# Designing a minibinder for a pentapeptide repeat protein

The target is a pentapeptide repeat-containing protein from Enterobacterales. The site runs from its N-terminal strands across a series of loops that mix charged, polar and aromatic side chains.

Target sequence: MITIKFKTNEIREFNLDSLDRVNFDEEQLHAAIFDGLSLYKASFIKTNLRSAELSRCYLNKAVFIEALLMNAYLKYSVLTNSDFSSSRLSGACFFKADMRNANLSQADVFGVEFNGADLRGANFCGVERIDSASFDKALYDKKTIWPENFSVDLKGLILVC

The binder is a 63-residue miniprotein that faces this site with helix 1, helix 3 and its C-terminal tail.

Starting sequence: SRERFDALEALLDALNRGDSPEKRAALQAFLESQGIRPPGPNATASELRRGARRLEERMIEER

Co-folded model of the target and the binder:
Amino acid sequence: MITIKFKTNEIREFNLDSLDRVNFDEEQLHAAIFDGLSLYKASFIKTNLRSAELSRCYLNKAVFIEALLMNAYLKYSVLTNSDFSSSRLSGACFFKADMRNANLSQADVFGVEFNGADLRGANFCGVERIDSASFDKALYDKKTIWPENFSVDLKGLILVC
Amino acid sequence: SRERFDALEALLDALNRGDSPEKRAALQAFLESQGIRPPGPNATASELRRGARRLEERMIEER
Repeated sequence: MITIKFKTNEIREFNLDSLDRVNFDEEQLHAAIFDGLSLYKASFIKTNLRSAELSRCYLNKAVFIEALLMNAYLKYSVLTNSDFSSSRLSGACFFKADMRNANLSQADVFGVEFNGADLRGANFCGVERIDSASFDKALYDKKTIWPENFSVDLKGLILVC
Repeated sequence: SRERFDALEALLDALNRGDSPEKRAALQAFLESQGIRPPGPNATASELRRGARRLEERMIEER
């Protein structure tokens, strides 16, 4: 039995021993608190995760295709090989998240904080409004894909060779 | 409370639709009314989002 609290004072119980590989596609999880949980390979396709707490989570290979993540917090989370393609991320925070090889293609990143995140191998192809995001001390490498006309040198990013 | 969370979320949603001095001022005023000290005059949207985070953490602890 896993109990999930919400910032809105609601509670949901799932008759599960783990949330690994859980299918939460299209669920309404607005303001849900998942902090510190394992969500390995969990699916959140088109899920409402506005204002959700997903910090310090194990989200390796989790799928967030077309998810709503406005104002969500994913600080310190393991997001390696995760898929955020076409997601709405405005105002989200990935401070010091491990996002190696994450797919962010076509996502909207208005006002997103990536400070200190590991973005080696991440894919930002076609992302919207990337100039408004912050990248201070985030890591990237030659495999990281940036959208056209993005000026990597002006963002405080650190190239790892 | 639910009302404080809803108010904060609405201000963040407005900021997410496009940064402006008016939206930053509204968020700053709300944070001050809730006892969150702003970083100073002309706070950036990023700084105000961090202040909003501190308020959310306090609200979670009060439950």

All structures and effects on binding described here are computed, not measured. Each mutant is made from the running best, initially the starting design, and compared with it. Target residues are always identified as such; all others belong to the binder.

## The two helices and the tail

What happens with leucine in place of Asp19 and glutamine in place of Arg53?

The mutant ranks far lower. Asp19, in a loop, only grazes target Phe110, while Arg53 on helix 3 forms a salt bridge with target Glu53 and rests on target Tyr73. Arg53 has more to lose, but the mutant cannot be placed reliably on the target, and neither substitution is isolated.

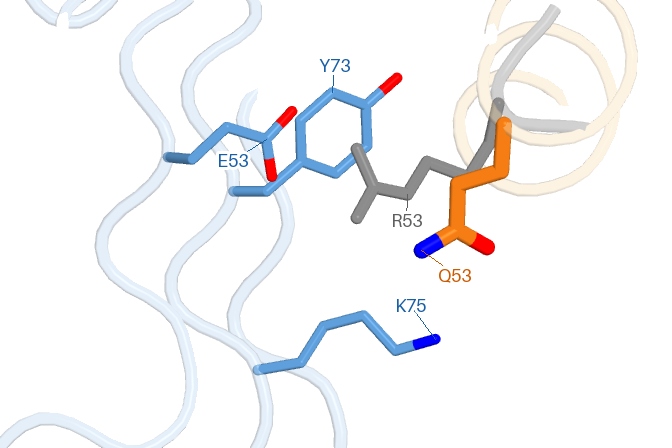
Glutamine in place of Arg53, overlaid on the earlier pose near target Glu53, Tyr73 and Lys75, with the old side chain gray, the new one orange and target residues blue. Throughout, dashed lines are the polar contacts of just the one model drawn; the description keeps to bonds found in a majority of the models.

How does isoleucine in place of Leu15 fare?

It ranks about level and is not kept. Both isomers merely brush target Phe110 from helix 1, which may explain the tolerance. Binder Arg50 loses its salt bridge to target Glu113 at no evident cost.

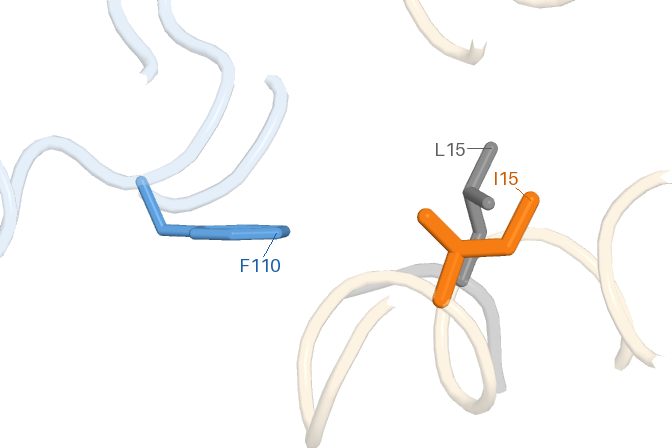
Isoleucine in place of Leu15, beside target Phe110.

What does histidine in place of Arg49 do?

It is expected to hurt. Arg49 on helix 3 touches the target only lightly, whereas histidine settles against target Gly91 and Phe110. Other residues also gain packing on that phenylalanine, but Phe5 loses target Thr8 and Ala31, and Asn16 loses its hydrogen bond to the backbone of target Ser90. These helix 1 losses may outweigh the gains.

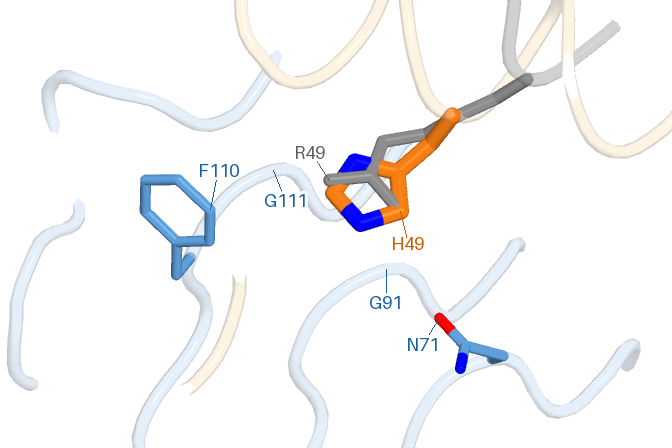
Histidine in place of Arg49, near target Gly91 and Phe110.

What about isoleucine in place of Phe5 with phenylalanine in place of Arg53?

This pair comes out far behind in the prediction, with no dependable bound structure. Phe5 on helix 1 had nestled among target Lys7, Thr8, Ala31 and Ser51. Isoleucine may cover that patch poorly, and phenylalanine cannot reproduce Arg53's salt bridge, so either could be responsible.

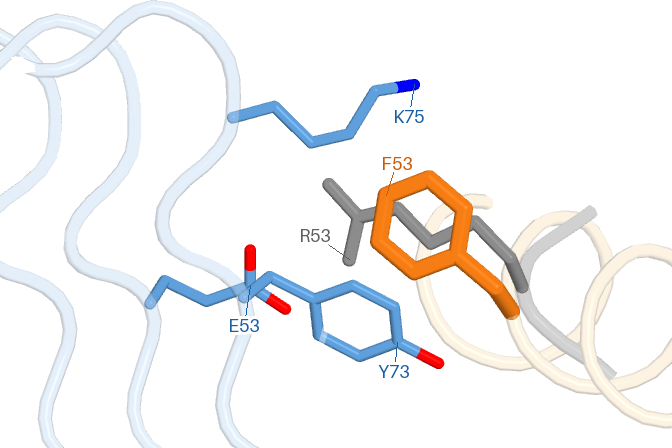
Phenylalanine in place of Arg53, overlaid on the earlier pose near target Glu53, Tyr73 and Lys75.

How does phenylalanine in place of Arg63 compare?

The prediction is essentially unchanged, and the starting design stays. The tail arginine hydrogen-bonds to target Asn9 and the backbone of target Phe6; phenylalanine instead lies against target Lys5 and Asn9. Packing may compensate for the lost bonds.

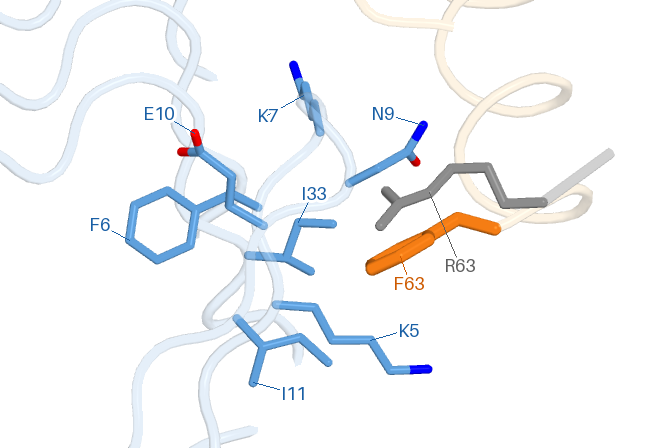
Phenylalanine in place of Arg63, near target Lys5, Phe6 and Asn9.

What follows from glutamate in place of Leu12 and methionine in place of Asp13?

The result is a far poorer predicted binder, whose position on the target is uncertain. On helix 1, Leu12 had leaned on target Asn71, while Asp13 had hydrogen-bonded to it and paired with target Arg50. Reversing which neighbor is charged and which is nonpolar plausibly spoils that match.

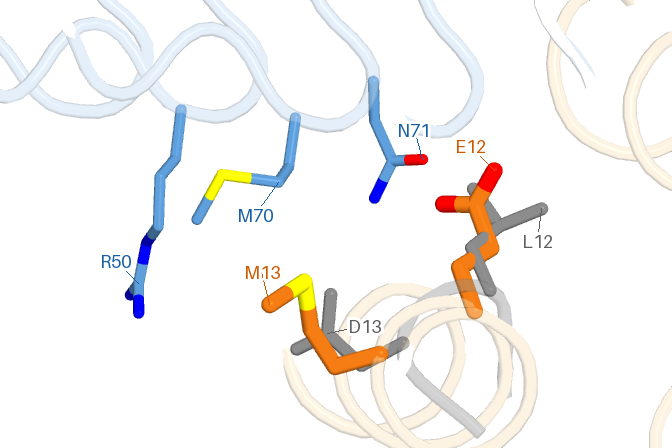
Glutamate in place of Leu12 and methionine in place of Asp13, near target Arg50, Met70 and Asn71.

Where does methionine in place of Ser46 rank?

It ranks higher and becomes the running best. Ser46 on helix 3 makes no lasting contact, but methionine lies against target Glu113. Its longer, flexible side chain probably extends the interface, although Arg63 stops packing against target Asn9.

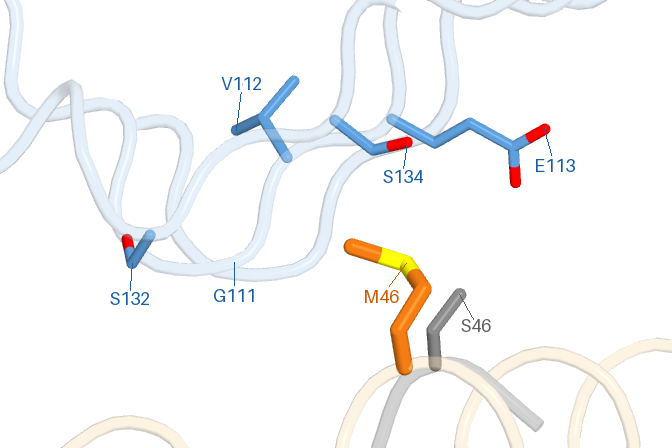
Methionine in place of Ser46, near target Gly111, Glu113 and Ser134.

## Helix 1 and its neighbors on helix 3

What is the effect of serine in place of Asn16 and asparagine in place of Glu57?

Together they are expected to hurt greatly. Serine keeps Asn16's hydrogen bond to target Asn71 and its packing against target Ser90, but misses the bond to that residue's backbone, perhaps because it is shorter. On helix 3, Asn57 gives up a salt bridge with target Lys75. This mutant alone cannot separate the two losses.

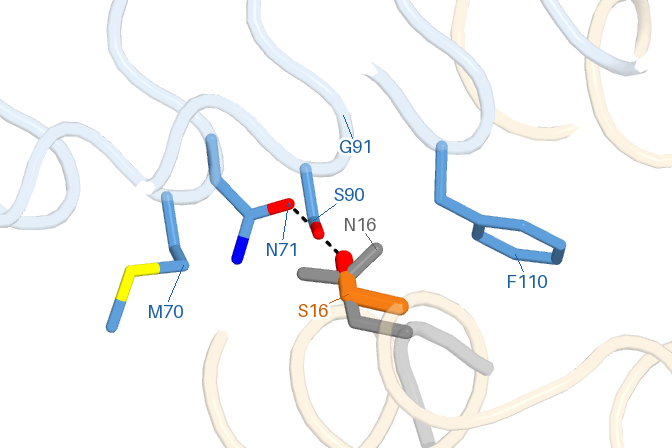
Serine in place of Asn16, near target Asn71 and Ser90.

How does glutamate in place of Leu12 fare by itself?

It ranks far lower, and no trustworthy complex emerges. This substitution is therefore damaging even with Asp13 intact. Leucine's fit against target Asn71 probably leaves little room for the water a carboxylate needs.

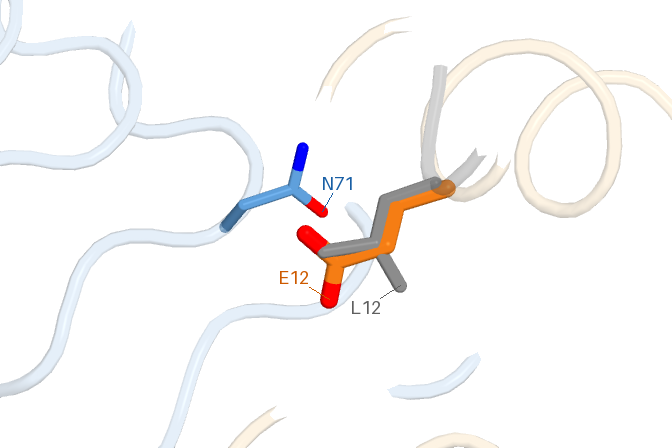
Glutamate in place of Leu12, beside target Asn71.

What happens with methionine in place of Phe5 and alanine in place of Asn16?

The mutant falls far behind in the prediction. Methionine lacks the flat ring that covered target Ala31 and its surroundings, and alanine's side chain cannot hydrogen-bond to target Asn71 or Ser90. With no reliable structure, both remain plausible causes.

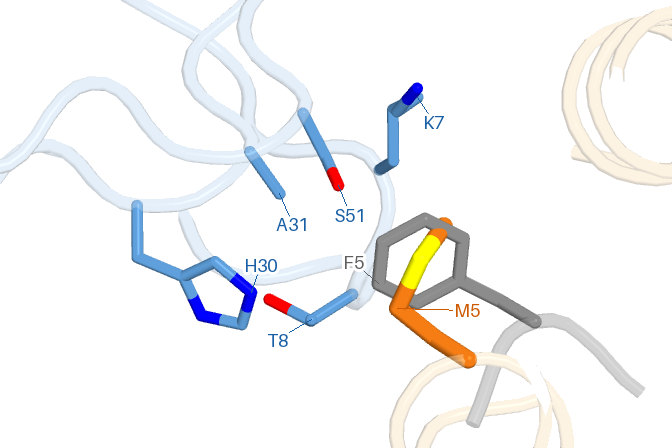
Methionine in place of Phe5, near target Lys7, Thr8, His30, Ala31 and Ser51.

How do aspartate in place of Glu9 and tyrosine in place of Ile60 perform?

They make a much poorer predicted binder. On helix 1, aspartate preserves Glu9's hydrogen bonds to target His30 and Ser51 and its salt bridge with target Arg50, but no longer packs against the histidine. On helix 3, position 60 shifts its packing from target Glu53 to target Ile33. Since those polar bonds survive, a poorer fit at either position may be the cause.

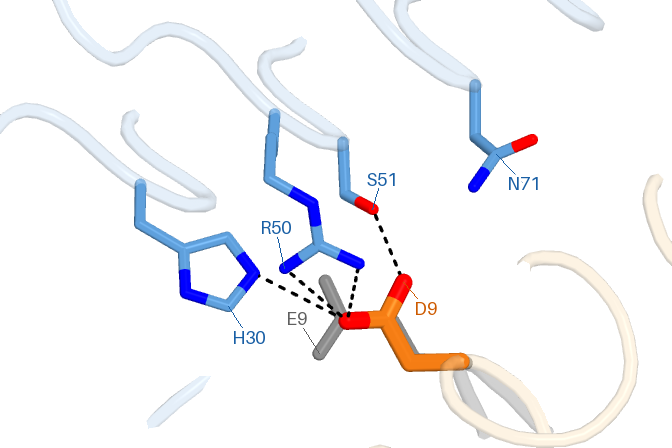
Aspartate in place of Glu9, near target His30, Arg50 and Ser51.

What about histidine in place of Arg2 with isoleucine in place of Arg49?

This mutant ranks much lower. His2 on helix 1 retains contact with target Thr8 and adds a hydrogen bond to its backbone. Arg49 sits against target Gly91 in the running best, but isoleucine scarcely reaches it. As with histidine at 49, Phe5 loses target Thr8 and Asn16 its bond to target Ser90, which points tentatively to position 49.

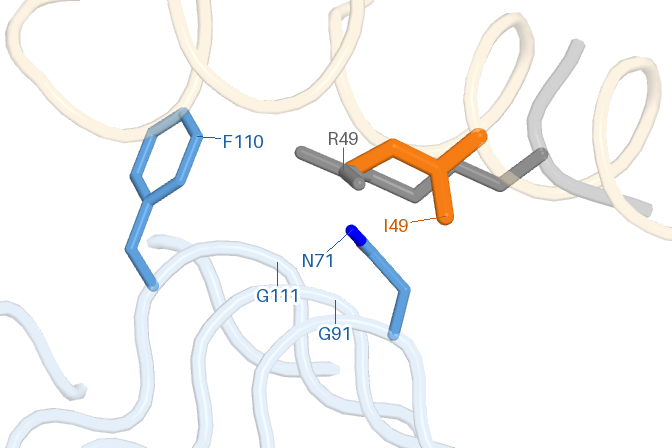
Isoleucine in place of Arg49, near target Gly91 and Gly111.

## Helix 3 and its surroundings

What comes of glutamine in place of Arg49 and lysine in place of Arg53?

The pair is expected to hurt badly, and its bound arrangement is unresolved. In the running best, Arg53 lies along target Tyr73 and Cys93 and pairs with target Glu113. Keeping a positive charge there does not protect this mutant, though replacing Arg49 beside target Gly91 could equally explain the drop.

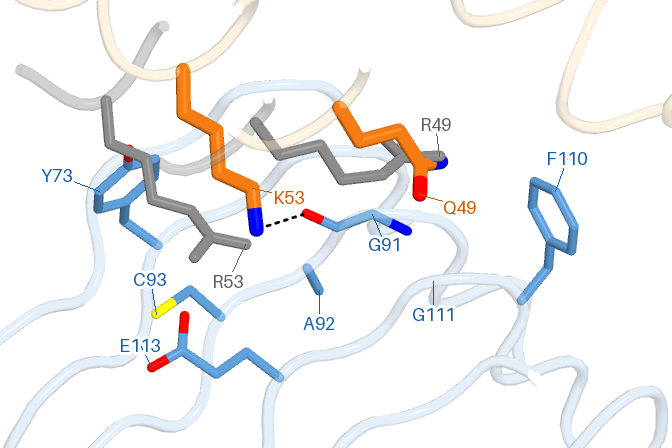
Glutamine in place of Arg49 and lysine in place of Arg53, near target Tyr73, Gly91, Cys93 and Glu113.

How do tyrosine in place of Leu15 and methionine in place of Arg53 compare?

They come out far behind in the prediction. Tyr15 still only skims target Phe110. Met53 rests against target Tyr73 and Lys75 but cannot form the salt bridge, while Arg49 loses its packing on target Gly91 and Asn16 its bond to target Ser90. Lost polar contacts may matter, but neither substitution can be singled out.

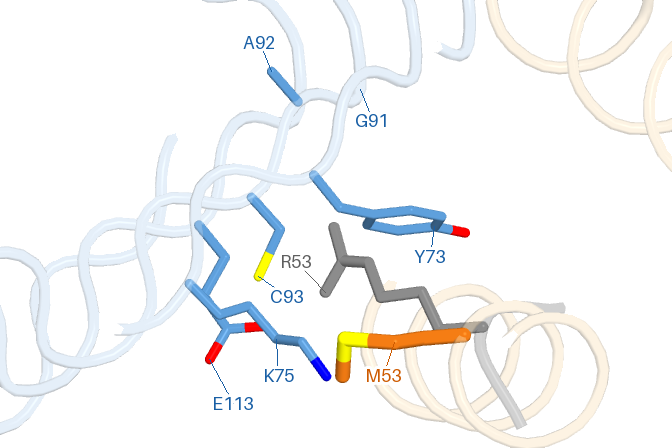
Methionine in place of Arg53, near target Tyr73, Lys75 and Glu113.

What does lysine in place of Glu57 do?

It ranks about the same and is not carried forward. The salt bridge with target Lys75 disappears, and lysine finds no steady partner. That bridge seems dispensable, suggesting that serine at 16 was the costlier half of the earlier pair with asparagine at 57.

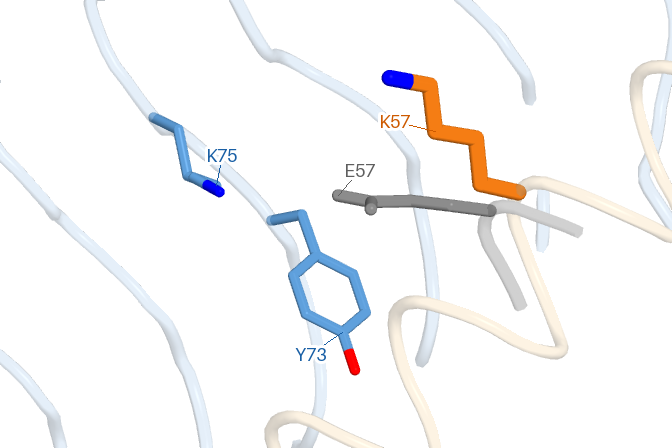
Lysine in place of Glu57, near target Tyr73 and Lys75.

What happens with histidine in place of Arg53 and tyrosine in place of Arg63?

The mutant comes out ahead in the prediction and becomes the running best. His53 gives up the bridge to target Glu113, but hydrogen-bonds to target Glu53 and Lys75 and packs against both, as well as target Tyr73. A ring that can both donate and accept hydrogen bonds seems suited to these opposite charges. Where Arg63 had only glancing contacts, Tyr63 lies on target Lys5, Asn9 and Ile33 and bonds to the backbone of target Glu10. Either substitution, or both, may supply the gain.

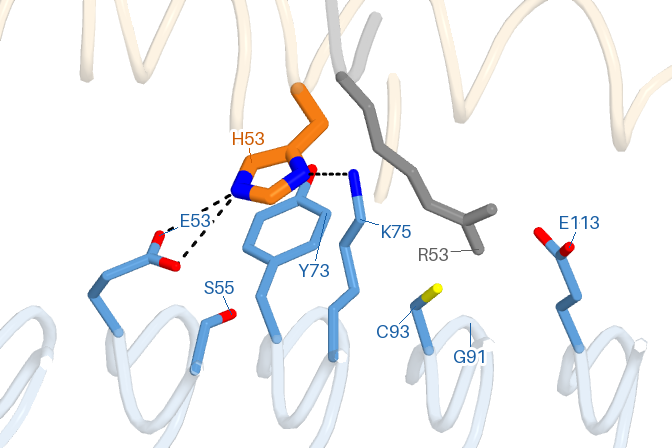
Histidine in place of Arg53, near target Glu53, Tyr73 and Lys75.

What follows from leucine in place of Asp6 and glutamine in place of Tyr63?

This is a better predicted binder, and both substitutions enter the running best. Asp6 on helix 1 had no stable contact, and leucine just reaches target His30. Gln63 trades tyrosine's contacts for hydrogen bonds to target Asn9 and the backbone of target Phe6, while Ile60 gains packing on target Lys7. These contacts may help, as may leucine's preference for helices; their shares are unknown.

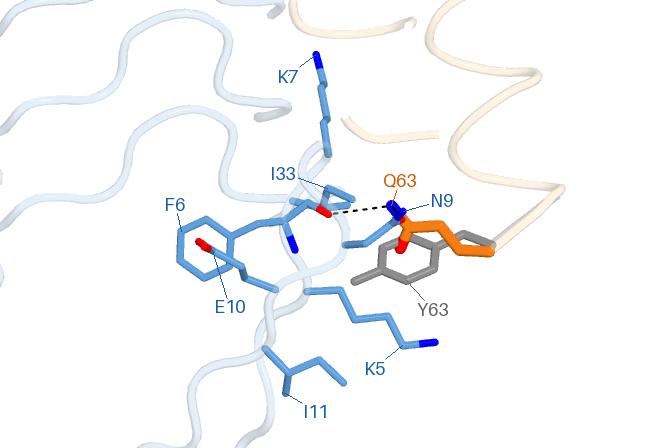
Glutamine in place of Tyr63, near target Phe6, Lys7 and Asn9.

Where does leucine in place of Arg49 rank?

It ranks far lower. Leucine hardly meets target Gly91, where arginine had packed. Across the interface, Asp13 loses its hydrogen bond to target Asn71, Asn16 its bond to target Ser90, and Arg2 its packing on target Thr8. Arg49 may thus help seat helix 1 despite its modest direct contact.

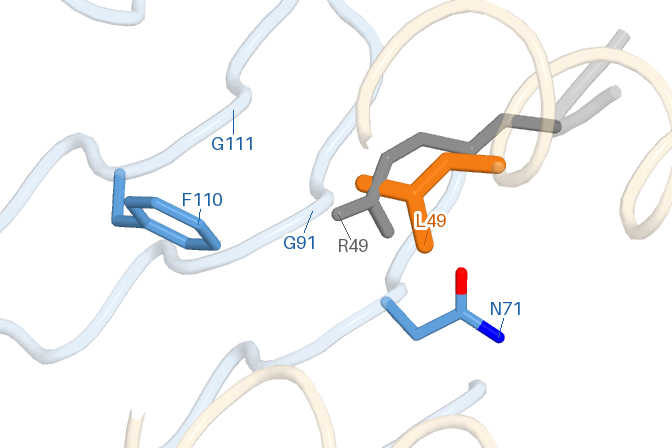
Leucine in place of Arg49, near target Asn71, Gly91 and Gly111.

How do lysine in place of Leu15 and lysine in place of Arg49 fare?

They are expected to hurt severely. Lys15 loses leucine's faint contact with target Phe110, and His53 stops packing against target Glu53. Yet Lys49 stays against target Gly91 and adds a hydrogen bond to its backbone. The contacts do not readily explain so large a drop.

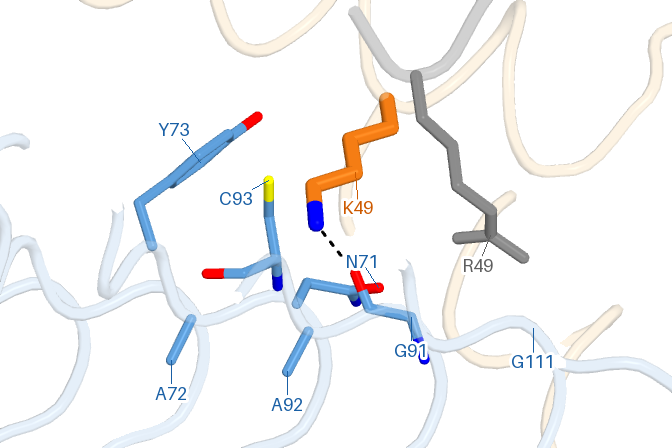
Lysine in place of Arg49, near target Asn71, Tyr73 and Gly91.

## The whole interface

The overall best design has leucine in place of Asp6, methionine in place of Ser46, histidine in place of Arg53 and glutamine in place of Arg63. It ranks far higher than the start, and its interface is predicted with confidence.

Final sequence: SRERFLALEALLDALNRGDSPEKRAALQAFLESQGIRPPGPNATAMELRRGAHRLEERMIEEQ

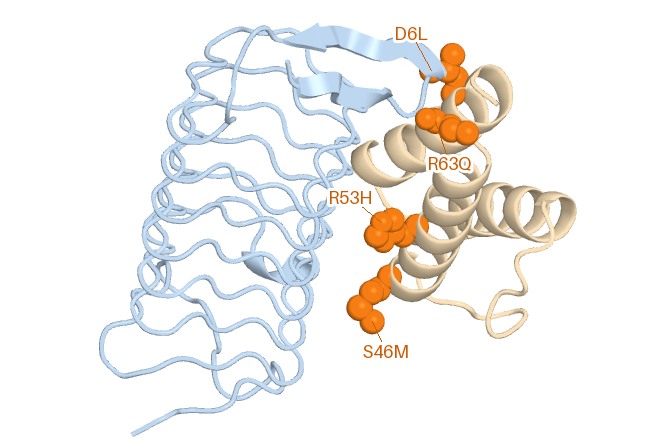
The final complex, with the target pale blue, the binder pale orange and side chains that differ from the start as orange spheres.

On helix 1, the predictions favor keeping the original contact face: aromatic Phe5 by target Ala31, acidic Glu9 and Asp13 around target Arg50, nonpolar Leu12 against target Asn71, and the Asn16 amide linking target Asn71 and Ser90. Of these, only Leu12 is tested alone.

On helix 3, they favor a long nonpolar side chain at 46, as methionine provides beside target Glu113, and arginine at 49 against target Gly91. Paired substitutions also support histidine's polar ring at 53, among target Glu53, Tyr73 and Lys75, and glutamine's amide at 63 along the target's N-terminal strands, together with leucine at 6.

The predictions tolerate isoleucine at 15 and loss of the salt bridge at 57. They argue against glutamate at 12, against replacing Arg49 and, less directly, against shortening Glu9 or Asn16. Substitutions that cost Asn16 its hydrogen bond to the target backbone, even from a distance, consistently appear in poorer predicted binders.